# Mutating an antibody against an anti-sigma factor antagonist

The target is an anti-sigma factor antagonist from Bacillaceae, possibly a single domain of it: MSLTIDMLKEGSQMTLYVKGVLDISTTKILDQTLEEIGNIDQLVVDLEGLEFIDSTGVGSIINAIRLSEKQKCKLKLQGMNPMIHDIFDTLGVYYILETVQKEIV

The starting antibody Fv, with heavy (H:) and light (L:) chains each numbered sequentially, is: VH: QVQLVESGAEVKKPGSSVKVSCKASGGLFRFQTISWVRQAPGQGPEWMGGILPVIDRAKYAPKFQGRVTITADDFAGTVYMELSSLRSEDTAMYYCAKINLRISYRGFDVWGKGTTVTVSS VL: QSVLTQPPSVSAAPGQKVTISCSGSSSNIGFEGVSWYQQLPGTAPKLLIYDNSKRPSGIPDRFSGSKSGTSATLGITGLQTGDEADYYCGTIDENNPMEMVFGGGTKLTVL

This is the structural model for those sequences.
């Protein structure tokens, strides 16, 4: 239904607290937030408040991974419940993250 | 269930190029990591390269760097492999294959039937 | 010339057990999990074992795998004539997680 994102900047670290539903109707909120992040050394995406995600929503998480590569910053995903964790594992989110982070060297 | 179908067999002359396609169906194309693996007669499989369409990222084995290009067309659900400067040693069966993306699974769980590329003068 | 070394052939009678070895290095088998592939004559390779010892759905438990250090082993019990095939080990390269390095293969003959 709705998505809210709370941003916390601590020095060169940005944390996004993603809450609610991440799907085709809400992914633009996350995508726009990602476009507005300046230069940072670490991006943390906290999904503890995430209630639902579809494949379009997973695409937006992948956009965050692409941003981390483009800006050469480290990305951390945290707070996934077991269902979200299985979706990410099955769709290769963790594989993509590992692949991208090895290339940052 | 993801299914992979390569384009038809090719006969090429040395020095030319070949472009082989791999149609992926039955899944979310952008999230498929598709590799090209070849197998010369009487030899084991050899990884050539792969692509991850969701981040538009292609990687190549050092042996093929500079001769191989792998691209994806999201609209067509299709991955392409182009191998240039062909030699007789490039005569082989060419497979597209999907990596299972689960962190602990790291293996090719779906293969196409393969397509033959023959390089002869 | 293969990074992963396998014996070129093995054989055994129907009903017996055979093992196929795969030797590598700390940067491949010693670093990541090993997968095994069966290739029946005229067909594409088929995944038998992943993550050293796990079987995909549909692979019978008479196929087994293990790893010790930089070596891996495929075990096949209750051999059947339909098991006659080429068998390949594979593992991910330490420096490129999209890259698979394969063994040279082992031809299994069921006599």
């Amino acid at each position: 239904m709705s998505l809210t994102i709370d941003m916390l900047k601590e020095g060169s670290q940005m944390t996004l607290y993603v809450k609610g539903v991440l799907d085709i109707s809400t992914t633009k909120i996350l995508d726009q937030t990602l476009e507005e992040i300046g230069n940072i050394d670490q991006l943390v995406v906290d999904l503890e408040g995430l209630e639902f995600i579809d494949s379009t929503g997973v695409g937006s998480i992948i956009n965050a991974i692409r941003l981390s590569e483009k800006q050469k910053c480290k990305l951390k995903l945290q707070g996934m419940n077991p269902m979200i964790h299985d979706i990410f594992d099955t769709l290769g989110v963790y594989y993509i993250l590992e692949t991208v982070q090895k290339e940052i060297v | 269930q993801v299914q992979l179908v390569e384009s038809g067999a090719e006969v090429k002359k040395p020095g030319s190029s070949v472009k082989v396609s791999c149609k992926a169906s039955g899944g979310l194309f952008r999230f498929q990591t598709i590799s090209w693996v070849r197998q010369a007669p009487g030899q084991g499989p050899e990884w050539m390269g792969g692509i991850l369409p969701v981040i538009d990222r292609a990687k190549y084995a050092p042996k093929f760097q500079g001769r191989v290009t792998i691209t994806a067309d999201d609209f067509a659900g299709t991955v392409y492999m182009e191998l240039s400067s062909l030699r007789s040693e490039d005569t082989a069966m060419y497979y597209c294959a999907k990596i299972n993306l689960r962190i602990s699974y790291r293996g090719f769980d779906v293969w196409g039937k393969g397509t033959t590329v023959t390089v002869s003068s | 010339q293969s990074v992963l070394t396998q014996p070129p052939s093995v054989s055994a009678a129907p009903g017996q057990k055979v093992t196929i070895s795969c030797s590598g290095s700390s940067s491949n088998i010693g670093f990541e999990g090993v997968s095994w592939y069966q290739q029946l004559p005229g067909t594409a390779p088929k995944l038998l074992i992943y993550d050293n010892s796990k079987r995909p759905s549909g692979i019978p438990d008479r196929f087994s795998g293990s790893k010790s250090g930089t070596s891996a082993t495929l075990g096949i019990t209750g051999l059947q004539t339909g098991d006659e095939a080429d068998y390949y080990c594979g593992t991910i390269d330490e420096n490129n997680p999209m890259e698979m390095v394969f063994g040279g293969g082992t031809k299994l003959t069921v006599l």

All structures and effects on binding described here are computational predictions, not measurements.

## Trial 1: H:Ile103His

H:Ile103, in CDR-H3, packs against target Tyr94 and makes a backbone hydrogen bond to target Asp89. (Residues without a prefix always belong to the target.) The H:Ile103His variant is predicted to keep the binding strength of the starting design, so the mutation is not carried forward.

Histidine retains the hydrogen bond but gives up the packing. Backbone bonds can survive a change of side chain, and the Tyr94 contact apparently adds little.

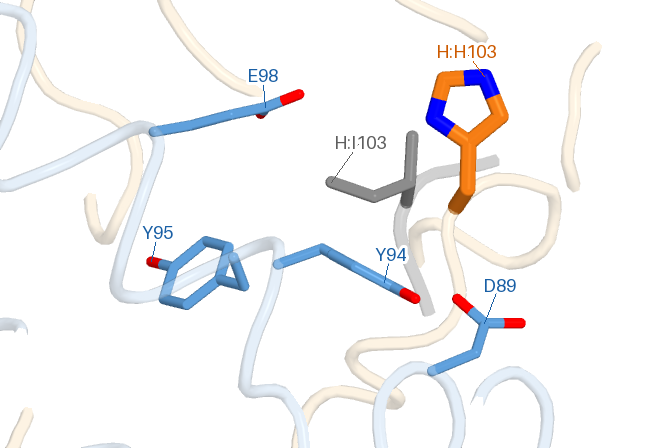
H:Ile103His with target Asp89, Tyr94, Tyr95 and Glu98; close-ups show the old side chain in gray, the new one in orange and target residues in blue. These views use one predicted model apiece and draw its polar contacts as dashes; only those that persist from model to model count as bonds in the text.

## Trial 2: H:Arg106Met

H:Arg106, also in CDR-H3, forms a salt bridge with Glu98. Set against the starting design, the H:Arg106Met variant is predicted to be a much weaker binder and is dropped.

The antibody can no longer be placed reliably on the target. Methionine is long and flexible like arginine but uncharged, which suggests that pairing a positive charge with Glu98 matters greatly.

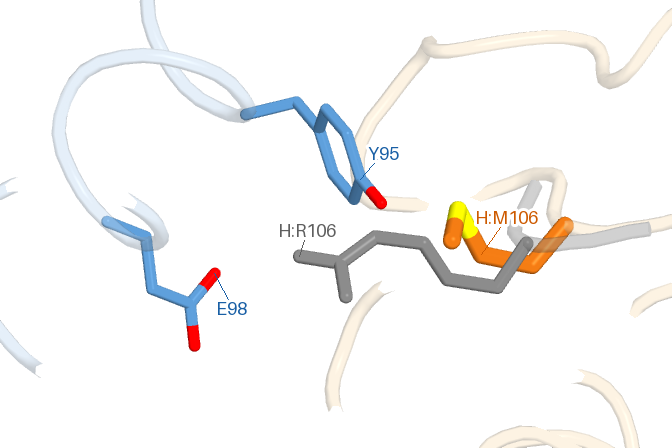
H:Arg106Met with target Tyr95 and Glu98.

## Trial 3: H:Val54Ile and H:Tyr105Arg

H:Val54, in CDR-H2, packs against Ile62, while H:Tyr105, in CDR-H3, has no consistent contact with the target. The double mutant is predicted to bind more tightly than the starting design. It becomes the best design so far, and both mutations carry forward.

H:Ile54 still rests on Ile62, H:Arg105 makes no lasting contact, and H:Phe31 gains packing against Ser55. The extra carbon of isoleucine may fill the hydrophobic space beside Ile62 better, but neither mutation is tested alone, so neither can claim the gain.

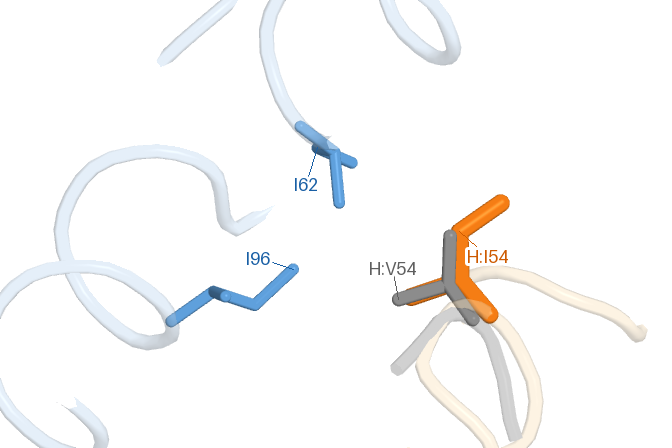
H:Val54Ile with target Ile62 and Ile96.

## Trial 4: H:Leu52Gly and H:Ile55Ser

In CDR-H2, H:Leu52 packs against Ile96, and H:Ile55 against both Arg66 and Ile96. When H:Leu52Gly and H:Ile55Ser are modeled together, the complex is greatly destabilized, and the pair is discarded.

No dependable binding arrangement emerges. Glycine has no side chain and serine is small and polar, so the pair probably strips Ile96 of its hydrophobic cover. How the loss divides between them is unknown.

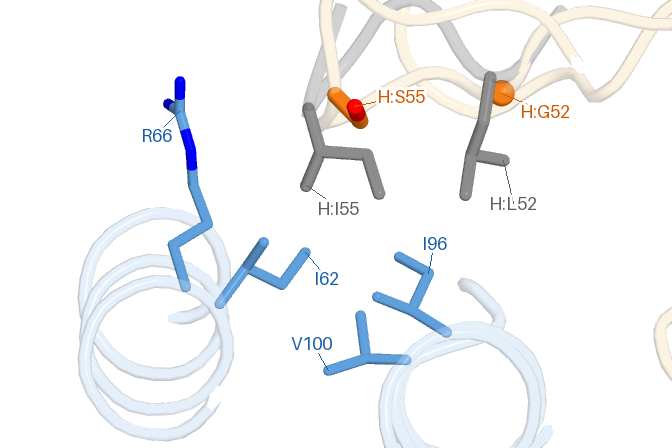
H:Leu52Gly and H:Ile55Ser, laid onto the earlier design's pose, with target Ile62, Arg66, Ile96 and Val100.

## Trial 5: H:Arg57Asp and H:Arg102Asn

H:Arg57, in CDR-H2, forms a salt bridge with Glu69. H:Arg102, in CDR-H3, forms salt bridges with Asp86 and Asp89, packs against Asp89 and Thr90, and hydrogen-bonds to Thr90. According to the structural model, H:Arg57Asp with H:Arg102Asn sharply decreases binding, so neither is kept.

H:Asp57 has no stable partner, and H:Asn102 holds only a hydrogen bond to Asp89. Neighboring H:Ile103 also loses its contacts. Both sites face acidic residues, so reversing one positive charge and removing the other is the likely cause.

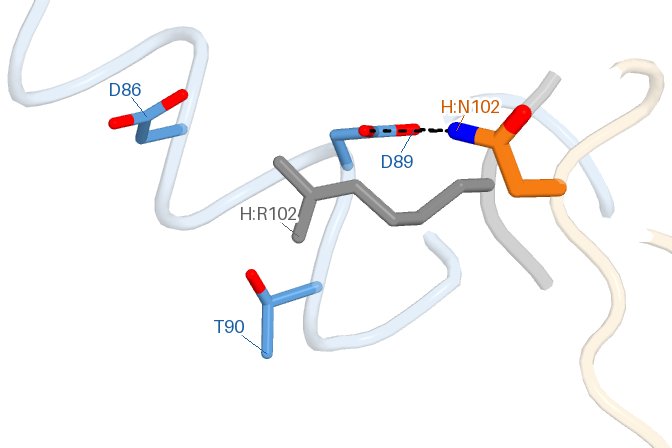
H:Arg102Asn with target Asp86, Asp89 and Thr90.

## Trial 6: H:Phe31Leu

H:Phe31, in CDR-H1, packs against Ser55, Val58, Ile62 and Leu91. Once H:Phe31Leu is introduced, the predicted interaction weakens, and phenylalanine stays.

Leucine only grazes Ile62, Leu91 and Ile96. Elsewhere, contacts around Tyr95 rearrange, H:Ile55 loses Ile96, and H:Arg30 comes close to the like-charged Arg66. Being hydrophobic does not seem sufficient here: the patch appears to need the reach and broad face of the ring.

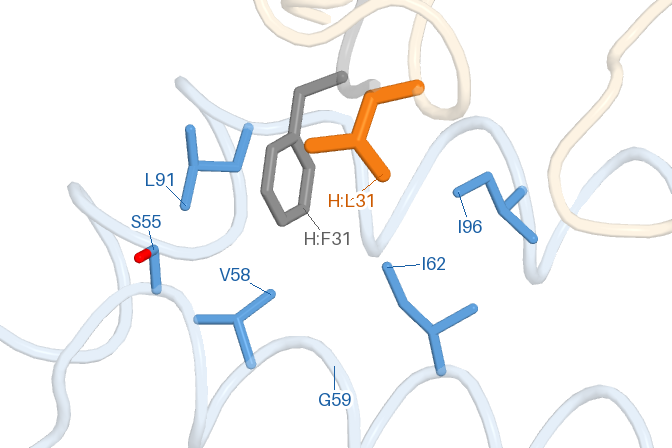
H:Phe31Leu with target Ser55, Val58, Gly59, Ile62, Leu91 and Ile96.

## Trial 7: L:Glu94Ala

L:Glu94, in CDR-L3, makes only marginal contact with Lys102. The L:Glu94Ala variant is predicted to match the strength of the best design so far and is not adopted.

Alanine makes a backbone hydrogen bond to Lys102, and L:Glu32 no longer sits near the like-charged Glu98. The glutamate side chain at L:94 seems dispensable, even with a lysine nearby.

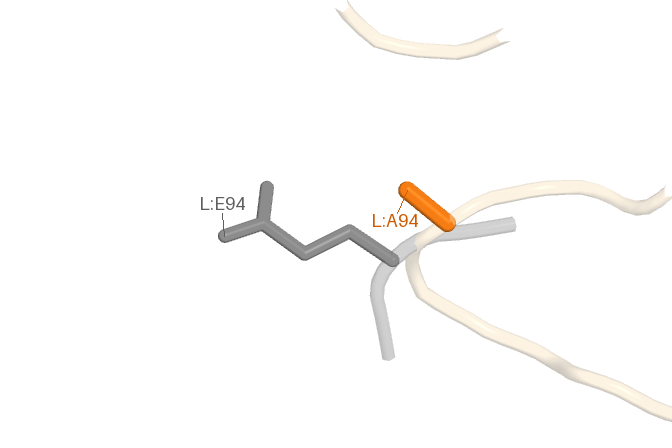
L:Glu94Ala, with no target residue close enough to be drawn.

## Trial 8: H:Arg106Ile and L:Pro97Tyr

In the best design so far, H:Arg106 packs against Tyr95 as well as pairing with Glu98. L:Pro97, in CDR-L3, packs against Glu98 and Thr99 and makes a backbone hydrogen bond to Tyr95. The variant with H:Arg106Ile and L:Pro97Tyr is predicted to be a far weaker binder and is set aside.

Neither new residue holds a steady contact, and the damage spreads: H:Arg102 loses its salt bridge to Asp89, and H:Phe31 loses Ser55. Given trial 2, the missing charge at H:106 could explain this by itself, leaving the tyrosine's effect unresolved.

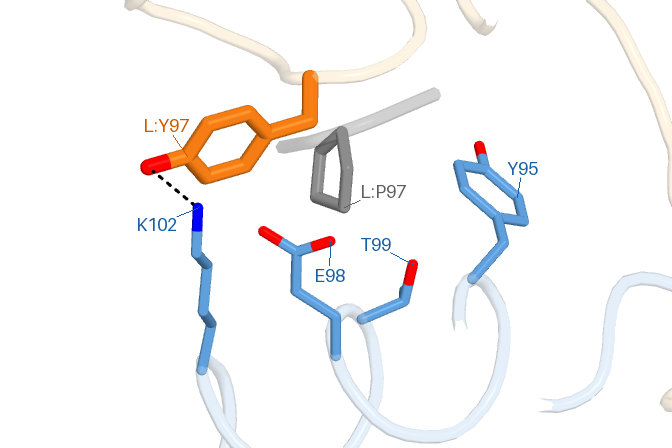
L:Pro97Tyr with target Tyr95, Glu98, Thr99 and Lys102.

## Trial 9: H:Ile55Lys and H:Lys59Gln

H:Ile55 lies against Arg66 and Ile96, and H:Lys59, also in CDR-H2, forms a salt bridge with Glu103. With H:Ile55Lys and H:Lys59Gln, binding is expected to be much looser than in the best design so far, which stands.

The prediction settles on no clear pose. Lysine at H:55 would bring a positive charge into a hydrophobic contact beside Arg66, while glutamine at H:59 cannot form a salt bridge. Either or both could be responsible.

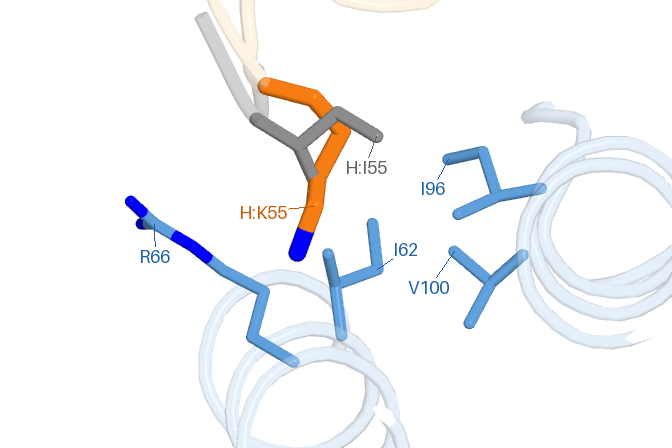
H:Ile55Lys, laid onto the earlier design's pose, with target Ile62, Arg66, Ile96 and Val100.

## Trial 10: L:Met98Glu

L:Met98, in CDR-L3, packs against Tyr95 and hydrogen-bonds to it through the backbone. When L:Met98Glu is modeled, the stability of the complex is essentially unaffected, and methionine is retained.

The glutamate trades these contacts for a salt bridge with Lys102. Meanwhile, L:Pro97 loses its hydrogen bond to Tyr95, H:Lys59 loses its salt bridge, and L:Glu32 is no longer close to target Glu98. Gains and losses may cancel, so a new salt bridge need not improve a design.

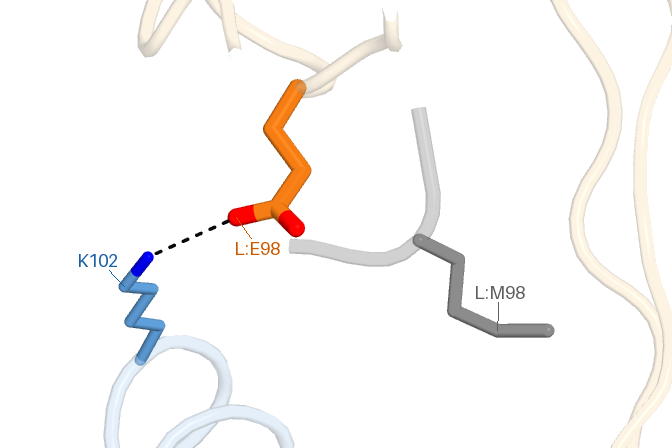
L:Met98Glu with target Lys102, with the old binder laid onto the new pose.

## Trial 11: H:Ile55Arg and H:Leu101Asn

H:Ile55 covers Arg66 and Ile96, while H:Leu101, in CDR-H3, packs against Gly92 and Tyr95. According to the structural model, H:Ile55Arg with H:Leu101Asn decreases binding, and the pair is not kept.

H:Arg55 still touches Ile96 and forms salt bridges with Glu69 and Glu103, while L:Glu32 gains one with Lys102. H:Asn101 packs against Leu91 and Gly92 but misses Tyr95. Exposed salt bridges often yield little because water already stabilizes their charges, and here they may not repay the loss of two hydrophobic side chains.

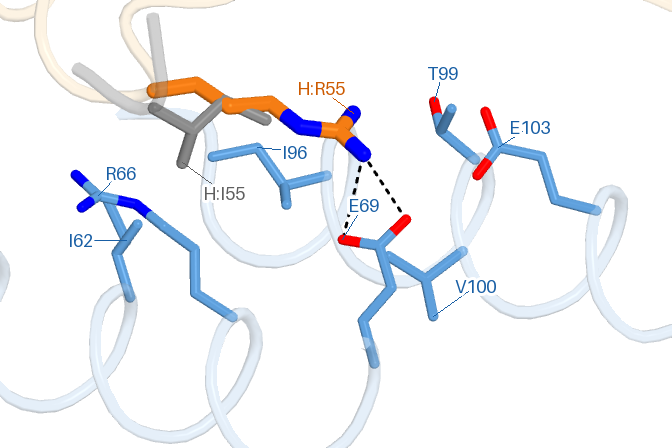
H:Ile55Arg with target Ile62, Arg66, Glu69, Ile96, Thr99, Val100 and Glu103.

## Trial 12: H:Thr33Asn

H:Thr33, in CDR-H1, packs against Tyr95. Once H:Thr33Asn is introduced, the predicted interaction strengthens, and this variant becomes the best design so far.

Asparagine replaces the packing with a hydrogen bond to Tyr95. Its amide reaches farther than threonine's hydroxyl and can both donate and accept hydrogen bonds, which plausibly makes it a better partner for the tyrosine. Because this is a single mutation, the gain can be assigned to it.

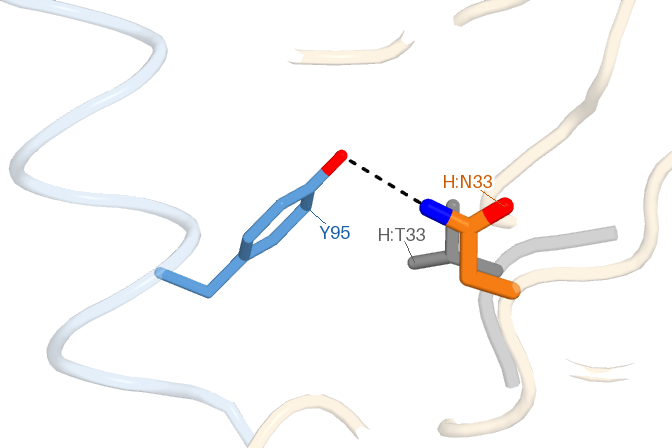
H:Thr33Asn with target Tyr95.

## Trial 13: H:Arg57Lys

H:Arg57 now forms salt bridges with both Glu69 and Glu103. The H:Arg57Lys variant is predicted to hold about the same strength as the best design so far, so arginine remains.

Lysine preserves both salt bridges. A positive charge on a long side chain seems to suffice, with no special need for arginine's guanidinium group.

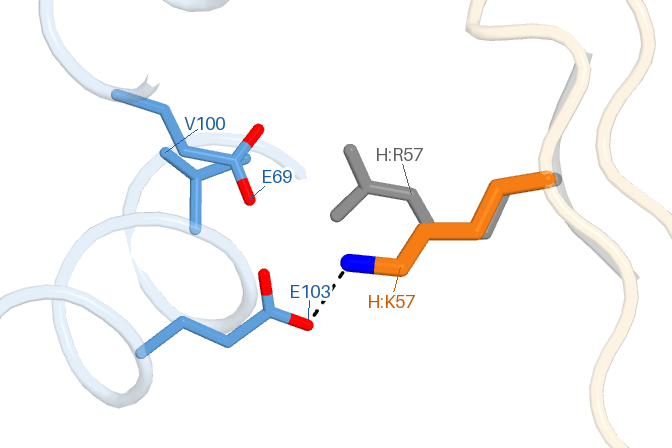
H:Arg57Lys with target Glu69, Val100 and Glu103.

## Trial 14: H:Leu28Phe and H:Phe31Gly

In CDR-H1, H:Leu28 just brushes Ser55 and Leu91, whereas H:Phe31 packs against those two, Val58 and Ile62. Set against the best design so far, the variant with H:Leu28Phe and H:Phe31Gly is predicted to be a much weaker binder and is dropped.

Its position on the target is uncertain. Since even leucine falls short at H:31, removing that side chain is the likelier cause. A ring at H:28 does not make up for it, though its own effect is unknown.

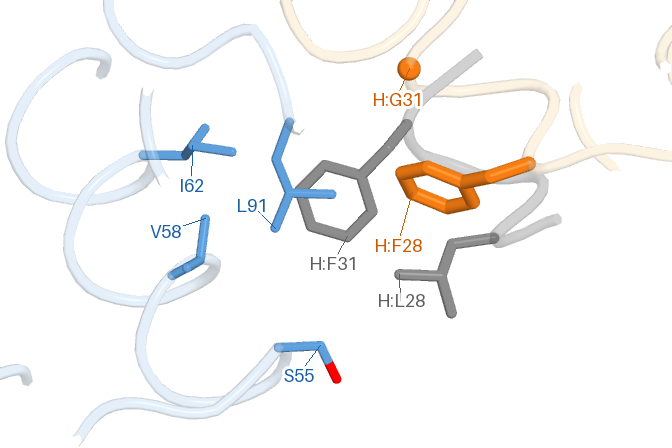
H:Leu28Phe and H:Phe31Gly with target Ser55, Val58, Ile62 and Leu91.

## Trial 15: H:Ile99Leu

H:Ile99, at the base of CDR-H3, makes no consistent contact with the target. The H:Ile99Leu variant is expected to be a tighter binder and takes over as the best design so far.

Leucine touches Tyr95 only faintly, so direct contacts hardly explain the gain. It branches farther from the backbone than isoleucine and might let the loop settle more favorably, but that is conjecture.

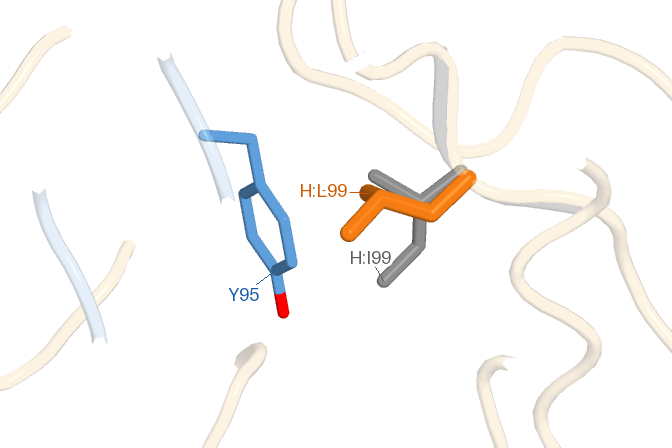
H:Ile99Leu with target Tyr95.

## Trial 16: H:Leu28Tyr and H:Arg106Asn

H:Leu28 lightly contacts Ser55 and Leu91, and H:Arg106 packs against Tyr95 while pairing with Glu98. When H:Leu28Tyr and H:Arg106Asn are modeled, the complex is strongly destabilized, and both are discarded.

No reliable pose is found. Asparagine is polar but short and neutral, so the lost Glu98 salt bridge is again the main suspect. The tyrosine cannot be judged separately.

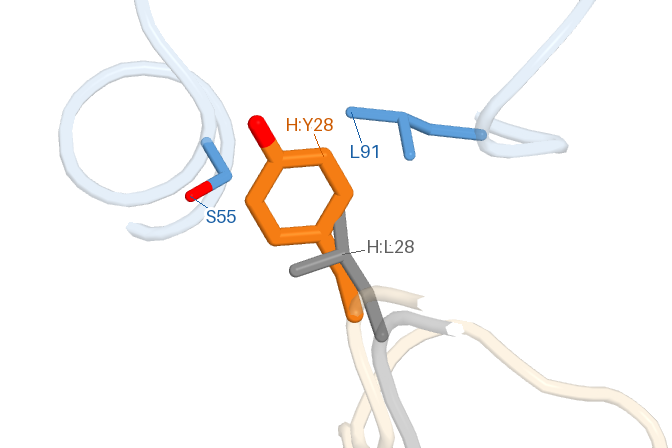
H:Leu28Tyr with target Ser55 and Leu91.

## Trial 17: H:Arg106Lys

H:Arg106 contacts both Tyr95 and Glu98. According to the structural model, H:Arg106Lys leaves binding about the same, and arginine is kept.

Lysine loses the Tyr95 packing but maintains the Glu98 salt bridge. Alongside the methionine, isoleucine and asparagine variants, this points to charge as the main requirement at H:106.

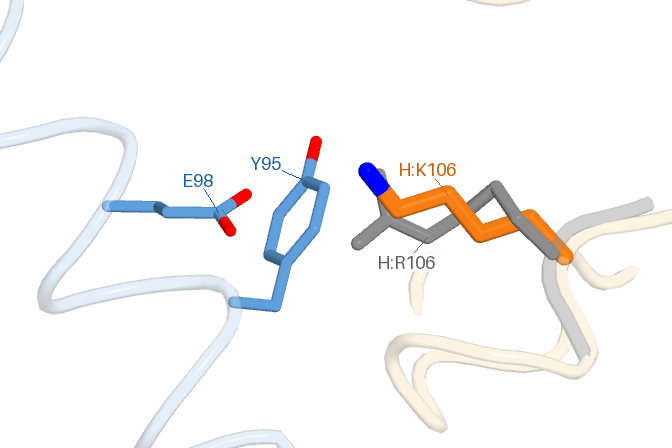
H:Arg106Lys with target Tyr95 and Glu98.

## The final design

The best design overall comes from trial 15 and carries H:Thr33Asn, H:Val54Ile, H:Ile99Leu and H:Tyr105Arg. It is predicted to bind far better than the starting design, with a confidently modeled interface.

Its sequence is: VH: QVQLVESGAEVKKPGSSVKVSCKASGGLFRFQNISWVRQAPGQGPEWMGGILPIIDRAKYAPKFQGRVTITADDFAGTVYMELSSLRSEDTAMYYCAKLNLRISRRGFDVWGKGTTVTVSS VL: QSVLTQPPSVSAAPGQKVTISCSGSSSNIGFEGVSWYQQLPGTAPKLLIYDNSKRPSGIPDRFSGSKSGTSATLGITGLQTGDEADYYCGTIDENNPMEMVFGGGTKLTVL

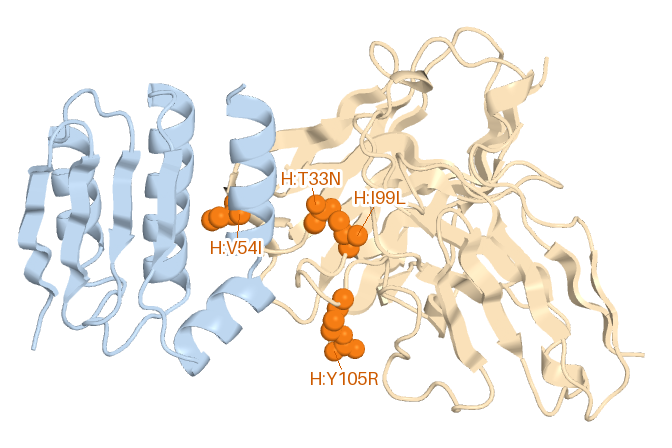
The final complex, with the target in pale blue, the binder in pale orange and side chains that differ from the start as orange spheres.

## What this target wants from a binder

The predictions favor a binder that covers the hydrophobic surface of the target's helices, chiefly with its heavy chain. That means a phenylalanine ring at H:31 against Val58, Ile62 and Leu91, and aliphatic side chains at H:52, H:54 and H:55 over Ile62 and Ile96, although those three are only tested in combinations. Around Tyr95, they favor a hydrogen-bonding asparagine at H:33 and leucine at H:99, with H:Leu101 packing alongside.

They also favor positive charges facing the target's acidic residues. The clearest case is H:106 opposite Glu98, where arginine or lysine serves. Either also suits H:57 opposite Glu69 and Glu103, while H:Arg102 engages Asp86, Asp89 and Thr90. Positions H:103, L:94 and L:98 tolerate the substitutions tried.

The predictions argue against removing those positive charges, shrinking H:Phe31, or trading hydrophobic side chains for polar or charged ones around H:55 and H:101, even when new salt bridges result.